The target was a bacterial DUF1292 domain-containing protein, with the sequence: MEIEIAARQYHDQEGTARRFHYFLTIDQEETPQFFCENYGVRVAEEAGTETVIPMITTSAARIDELIALLVENQVGPAGLMDVVMEWL

The starting design was an 89-residue minibinder: MIEMTGKKAIQVIKKELKRQGLEDKPLHFDEEIGAFVIDIGDDPLIAYIKSVASGAPLKADSLDDLLEKLEDNENEEFNFHIPIARKLN

Folding the sequences together gives this model.
């Protein structure tokens, strides 16, 4: 399940307009012993490039912080994994 | 799931345990779940750690044993996932 949280447009160093879409991903896990919702992110550029990192955290507060960081810094698909790895 | 080296996994585990206040809690590998468990009542911390190359879970008898094994494999890649789960039973 995915929910679009934001879309942002900006110009890169060459002056080219780029538009990124930021999605919250939700994956439910249930075993006989436990249940949780796992939150991840998808960042997609309008030109069809995207990166998906599912199941990052089960904390709604933490994933909200991550998505805000991604949007605020205009993180694109290519940079997504590096930012997530540093943020963990 | 995130693929990370054993070195990065050590950092993530230590940071999450500190964030949750669980550094002193016993950890064990649960064969039925296929994951590490720290039982803290209603919301156990569970960690899935599997070798990318073999698909086999990394097993250990304690937190110290787990960290030693990750240090010994610091350049190997693991599929890593730490849910905080709601106990159903």
């Amino acid at each position: 399940m995915e929910i679009e949280i934001a879309a942002r447009q900006y110009h890169d160093q060459e002056g080219t307009a780029r538009r990124f879409h930021y999605f919250l991903t939700i994956d439910q896990e249930e075993t006989p012993q436990f249940f949780c919702e796992n939150y991840g992110v998808r960042v997609a550029e309008e030109a069809g490039t995207e990166t998906v990192i599912p199941m990052i955290t089960t904390s709604a507060a933490r994933i909200d912080e991550l998505i805000a960081l991604l949007v605020e810094n205009q993180v694109g698909p290519a940079g997504l994994m590096d930012v997530v790895m540093e943020w963990l | 799931m995130i693929e990370m080296t054993g070195k990065k996994a050590i950092q993530v585990i230590k940071k999450e345990l500190k964030r949750q206040g669980l550094e002193d809690k016993p950890l064990h590998f649960d064969e039925e779940i296929g994951a590490f468990v720290i039982d803290i009542g209603d919301d156990p911390l569970i960690a899935y750690i599997k070798s990318v190359a073999s698909g086999a879970p990394l097993k250990a008898d304690s937190l110290d044993d787990l960290l030693e094994k990750l240090e010994d494999n610091e350049n190997e890649e693991f599929n890593f996932h730490i849910p905080i789960a709601r106990k159903l039973n």

The site had a strand region and a helical flank. The binder's fifth strand and the loop after it made backbone hydrogen bonds to target Q33, F35 and T58, while binder I33, I46, A85 and L88 gathered around target F34. On the flank, the binder's first helix met target R62, M85 and L88, and binder I2 lay against target I53. All structures and changes in binding described here were predicted, and none was measured. Each variant was made by mutating the best binder so far, the incumbent, and was compared with it.

The first mutation, L88→N, replaced a binder leucine that lay against target E30, Q33, F34 and F35 and shared a backbone hydrogen bond with Q33. It was predicted to be tolerated, without gain, and was not kept. The asparagine held no lasting contact, and binder E32 lost its hydrogen bond to target Q33, suggesting that these contacts at the edge were dispensable.

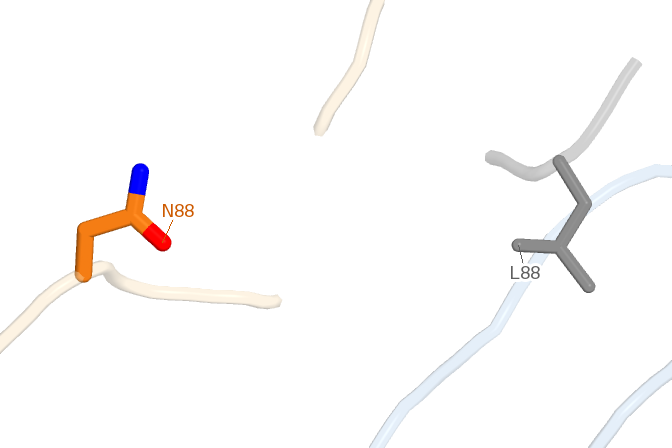
L88→N, with the old binder laid onto the new pose, the old side chain gray and the new one orange; target residues, blue in the close-ups, are here too distant to draw. Here and below, any dashes link polar atoms that lie close in one sampled model; the text follows the consensus of the predictions, so the two can differ.

K8→R altered a helix lysine that rested on target M85 and hydrogen-bonded to its backbone. This was expected to reduce affinity. No reliable bound structure emerged, but positive charge alone apparently did not suffice, and the broader guanidinium group may have fitted poorly.

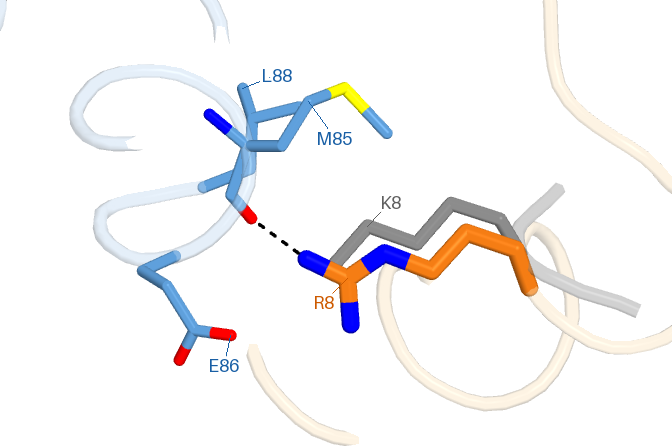
K8→R beside target M85, E86 and L88.

K8→E reversed the charge of the same partner of target M85. The change was computed to be unfavorable, again with an uncertain pose. Glutamate cannot donate a side-chain hydrogen bond to a backbone carbonyl, and the two results together suggested a preference for lysine's slender chain and terminal amine.

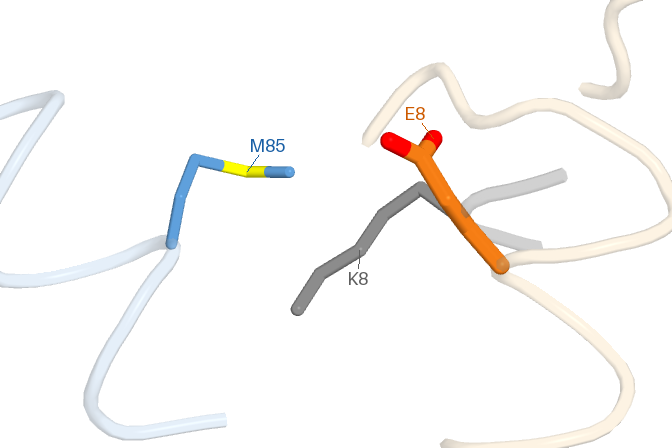
K8→E beside target M85.

In the first strand, I2→T shortened the side chain lying on target I53. It was predicted to be severely damaging. The binder could not be placed with confidence, so the cause was uncertain, though a smaller, polar residue would plausibly cover this hydrophobic patch less well.

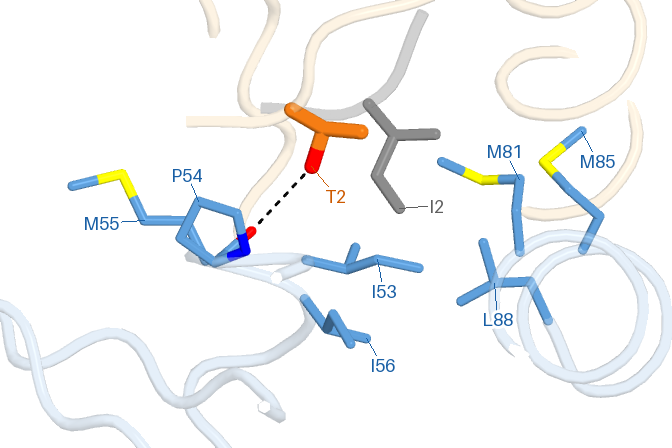
I2→T among target I53, P54, M55, I56, M81, M85 and L88.

The next variant paired K50→T, at a position without stable target contact, with P83→Q, where proline grazed target E29, C36, N38 and T58. The pair was expected to enhance affinity greatly and became the incumbent. T50 still had no partner, and Q83 only brushed the same residues. Removing proline may have regularized the fifth strand, but the contacts did not explain the gain, and neither mutation was tested alone.

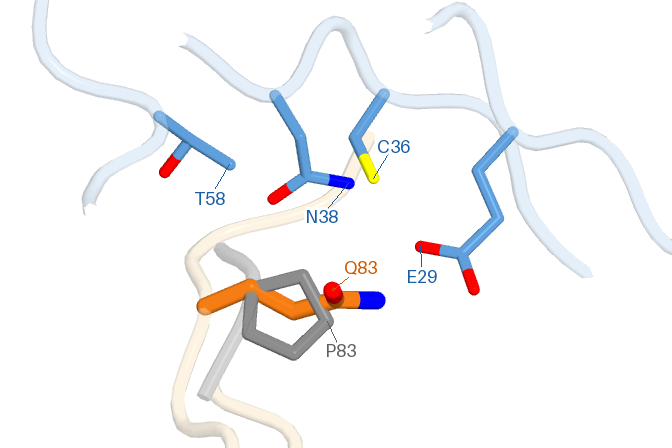
P83→Q near target E29, C36, N38 and T58.

I84→L changed a residue whose backbone hydrogen-bonded to target T58. It was computed to be unfavorable, although that bond survived. Isoleucine, being β-branched, may have supported the strand better than leucine.

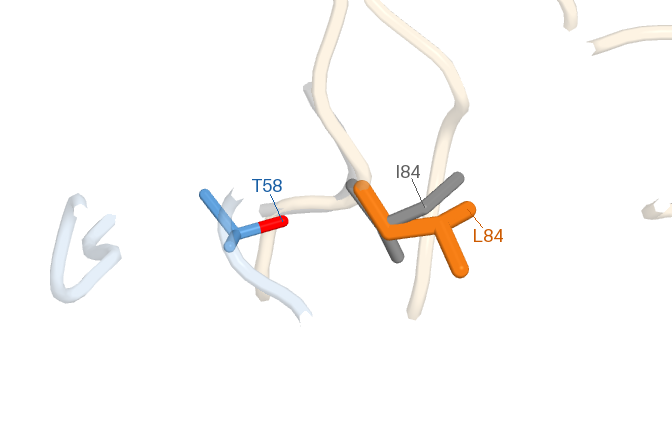
I84→L beside target T58.

A85→S added a hydroxyl to the small side chain pressed against target F34. A large reduction in affinity was expected, and no dependable pose was found. The likely cost was burying a polar group against an aromatic ring without a good hydrogen-bonding partner.

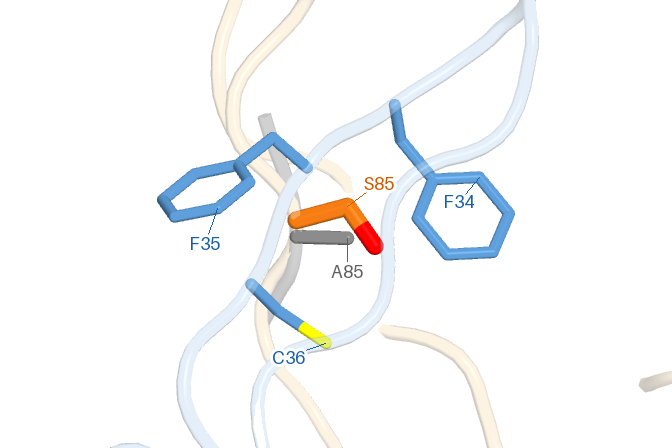
A85→S with target F34, F35 and C36.

E3→T replaced a first-strand glutamate that only skimmed target M85. The mutation was predicted to be highly damaging. Yet binder M1 gained backbone hydrogen bonds to target P54 and M55, and binder Q83 settled onto target C36. These added contacts left the loss unexplained.

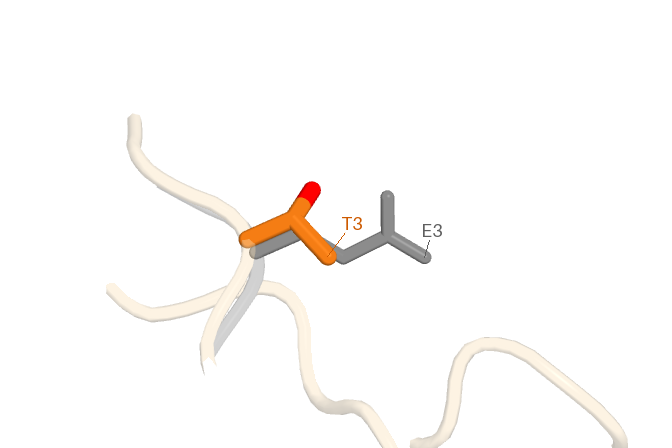
E3→T, with no target residue close enough to draw.

Q11→E and Q20→N in the first helix were combined with E77→P in the fifth strand, all at positions lacking persistent target contact. The set was predicted to be advantageous and was carried forward. None of the new residues engaged the target, but binder Y48 and Q83 gained hydrogen bonds to target E29, and binder A85 reached target C36. The benefit was probably indirect and could not be assigned to any one mutation.

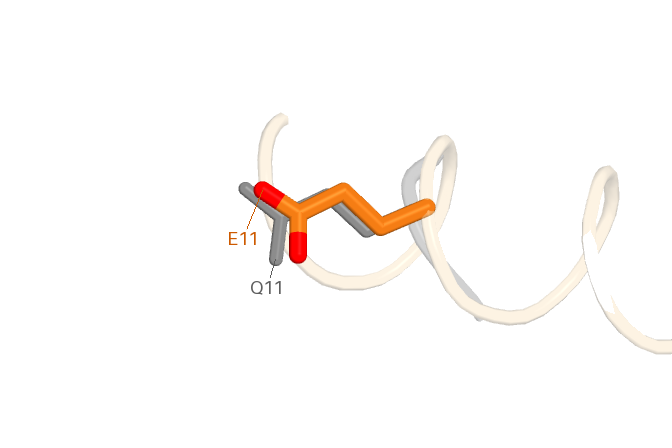
Q11→E, with no target residue within drawing range.

D43→Y put an aromatic ring at a fourth-strand position with no regular target partner. Affinity was expected to stay about the same, and the incumbent stood. The tyrosine found no partner either, while binder Y48 lost its hydrogen bond to target E29, which thus seemed to matter little.

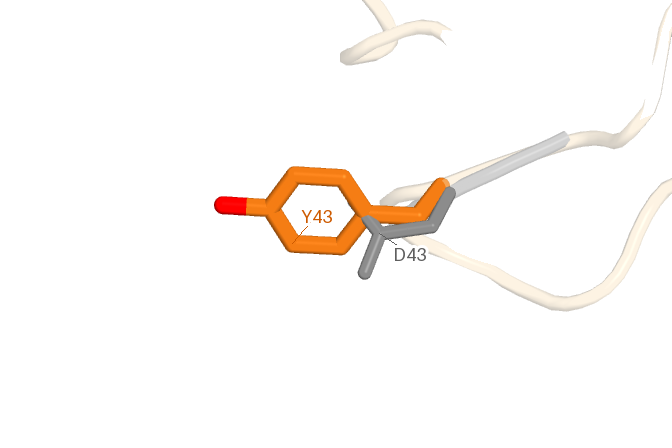
D43→Y, with no target residue near enough to show.

Q83→L and A85→L were made together. The glutamine had hydrogen-bonded to target E29 and N38 and leaned on C36, and the alanine had touched target F34 and C36. The variant was computed to be strongly unfavorable. Both leucines made packing contacts, but the glutamine's hydrogen bonds vanished, as did the backbone bond between binder R86 and target F35, amid other shifts. Extra bulk may have pried the strands apart, though the two mutations' effects were not separated.

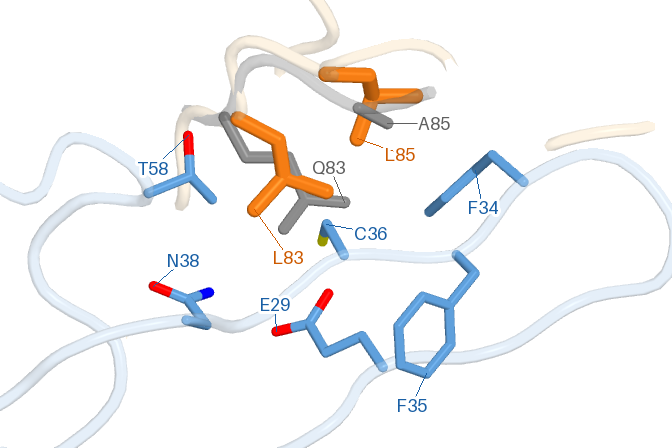
Q83→L and A85→L against target E29, F34, F35, C36, N38 and T58.

P44→W replaced a fourth-strand proline that had no sustained contact with the target. Enhanced affinity was expected, and this variant became the incumbent. The tryptophan lightly touched target Q33 and F34, while the bond from binder Y48 to target E29 was lost. The indole may have added some cover for F34, or the strand may have benefited from losing its proline.

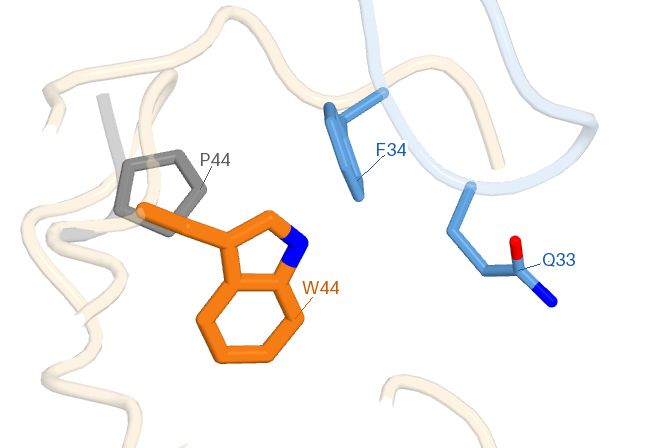
P44→W near target Q33 and F34.

E3→P returned to the glutamate at the fringe of target M85. It was predicted to be tolerated but was not adopted. Proline kept the same faint contact, and binder I2 gained one with target L88. Loss of the charge was therefore unlikely to explain the earlier result with threonine.

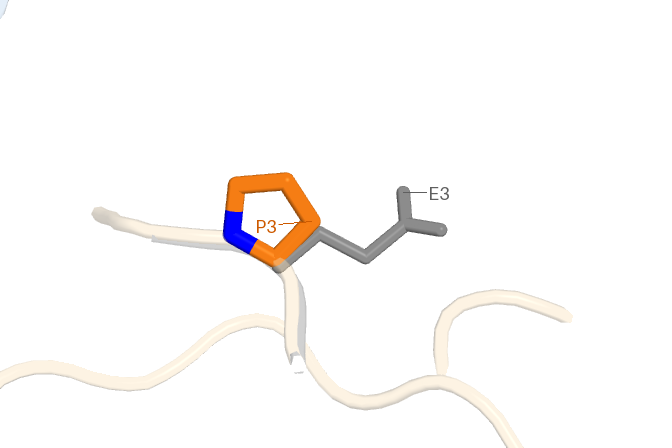
E3→P, with no target residue close enough to appear.

N20→Q and W44→P restored two starting residues, removing an asparagine with no target partner and the tryptophan that grazed target Q33 and F34. The reversal was computed to be unfavorable. Neither restored residue held a contact, although binder I2 now met target M85. The result agreed with the earlier benefit of W44 and left the role of position 20 open.

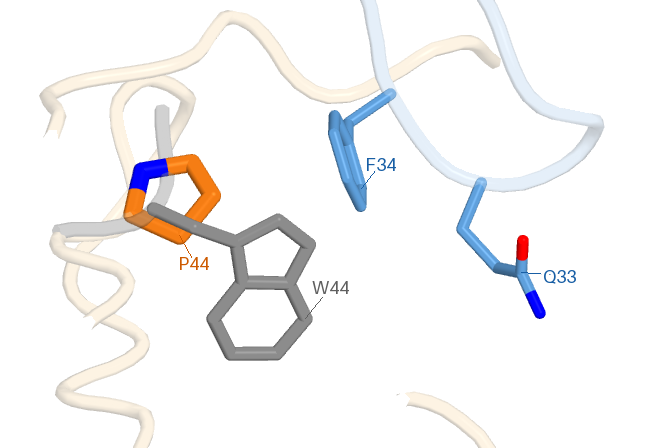
W44→P near target Q33 and F34.

Another variant combined K8→N, R19→Q and Y48→N. The lysine had bonded to target M85, the arginine had lain against the similarly charged target R62, and the tyrosine had brushed target E29 and F34. Together the mutations were expected to reduce affinity sharply. N8 and Q19 kept only glancing contacts, N48 had none, and binder I33 left target F34. Binder K15 gained a bond to the backbone of target W87 but also approached target R62. Any relief of repulsion was probably outweighed, perhaps in part by the loss of K8.

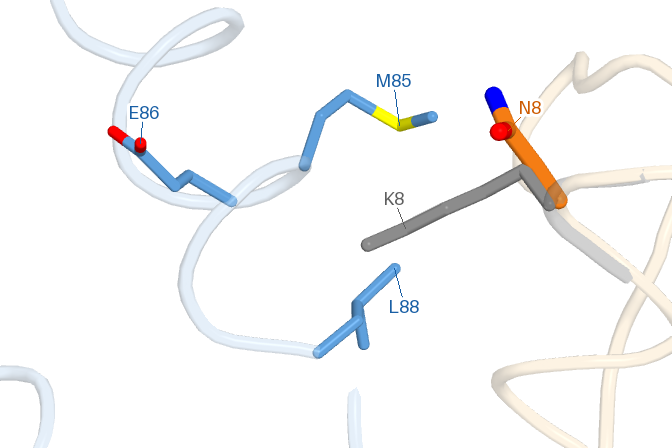
K8→N beside target M85, E86 and L88.

Y48→I was paired with L88→F, changing the tyrosine near target E29 and F34 and the binder leucine on target E30, Q33, F34 and F35. The combination was predicted to be damaging. Phenylalanine kept the leucine's contacts and added target P32, but I48 had no stable partner, binder I33 moved from target F34 to Q33, and binder Q83 came away from target C36. Either mutation could have disturbed the central packing.

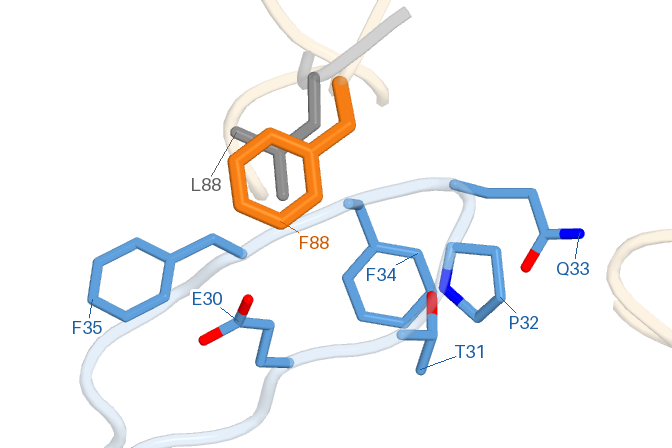
Binder L88→F among target E30, T31, P32, Q33, F34 and F35.

I33→F enlarged a loop residue resting on target F34. The change was computed to be neutral, and isoleucine stayed. The ring touched both Q33 and F34 of the target, while binder Q83 lost its packing against target C36, possibly an even trade.

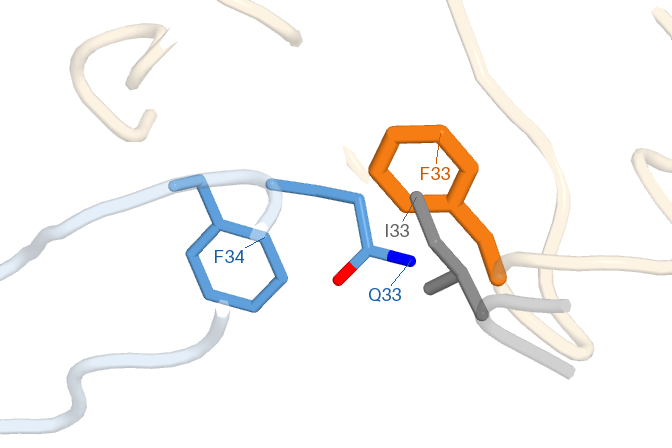
Binder I33→F beside target Q33 and F34.

E32→I and K87→D altered two charged residues, both in slight contact with target Q33 and the lysine also with F34. They were predicted to be tolerated, leaving the incumbent in place. Both new residues skimmed target Q33, binder W44 settled onto target Q33 and F34, and binder L88 lost target E30. Neither original charge seemed essential, at least when they were changed together.

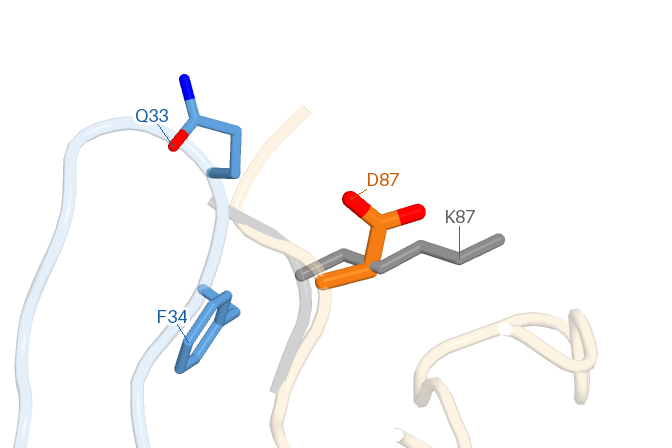
K87→D near target Q33 and F34.

The best design overall carried Q11→E, Q20→N, P44→W, K50→T, E77→P and P83→Q. Its interface was modelled with confidence, and its mutations together were expected to enhance affinity greatly over the start.

Its sequence was: MIEMTGKKAIEVIKKELKRNGLEDKPLHFDEEIGAFVIDIGDDWLIAYITSVASGAPLKADSLDDLLEKLEDNENEPFNFHIQIARKLN

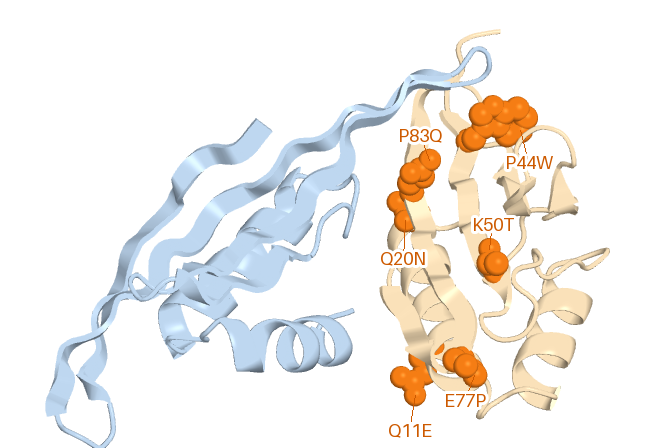
The final complex, with the target pale blue, the binder pale orange and the side chains that differ from the start as orange spheres.

The predictions favored a binder whose strand hydrogen-bonded through its backbone to target F35 and T58 and carried closely fitting side chains. Binder H81 and Q83 supplied polar partners for target N38, with Q83 also reaching target E29. Isoleucine was preferred to leucine at position 84, and a small, nonpolar alanine suited position 85, against target F34 and C36. Binder I33 and I46 gave target F34 hydrophobic cover, and nearby tryptophan was preferred to proline at position 44. On the flank, the models favored a hydrophobic I2 on target I53 and a lysine at position 8 to bond with the backbone of target M85.

They disfavored the polar replacements tried at binder positions 2 and 85, paired leucines at 83 and 85, threonine at 3, and every tested substitute for K8. Binder positions 32, 33, 43, 87 and 88 accepted some changes without benefit. Added contacts alone were a poor guide to predicted affinity, particularly when they came at the expense of the strand's existing hydrogen bonds.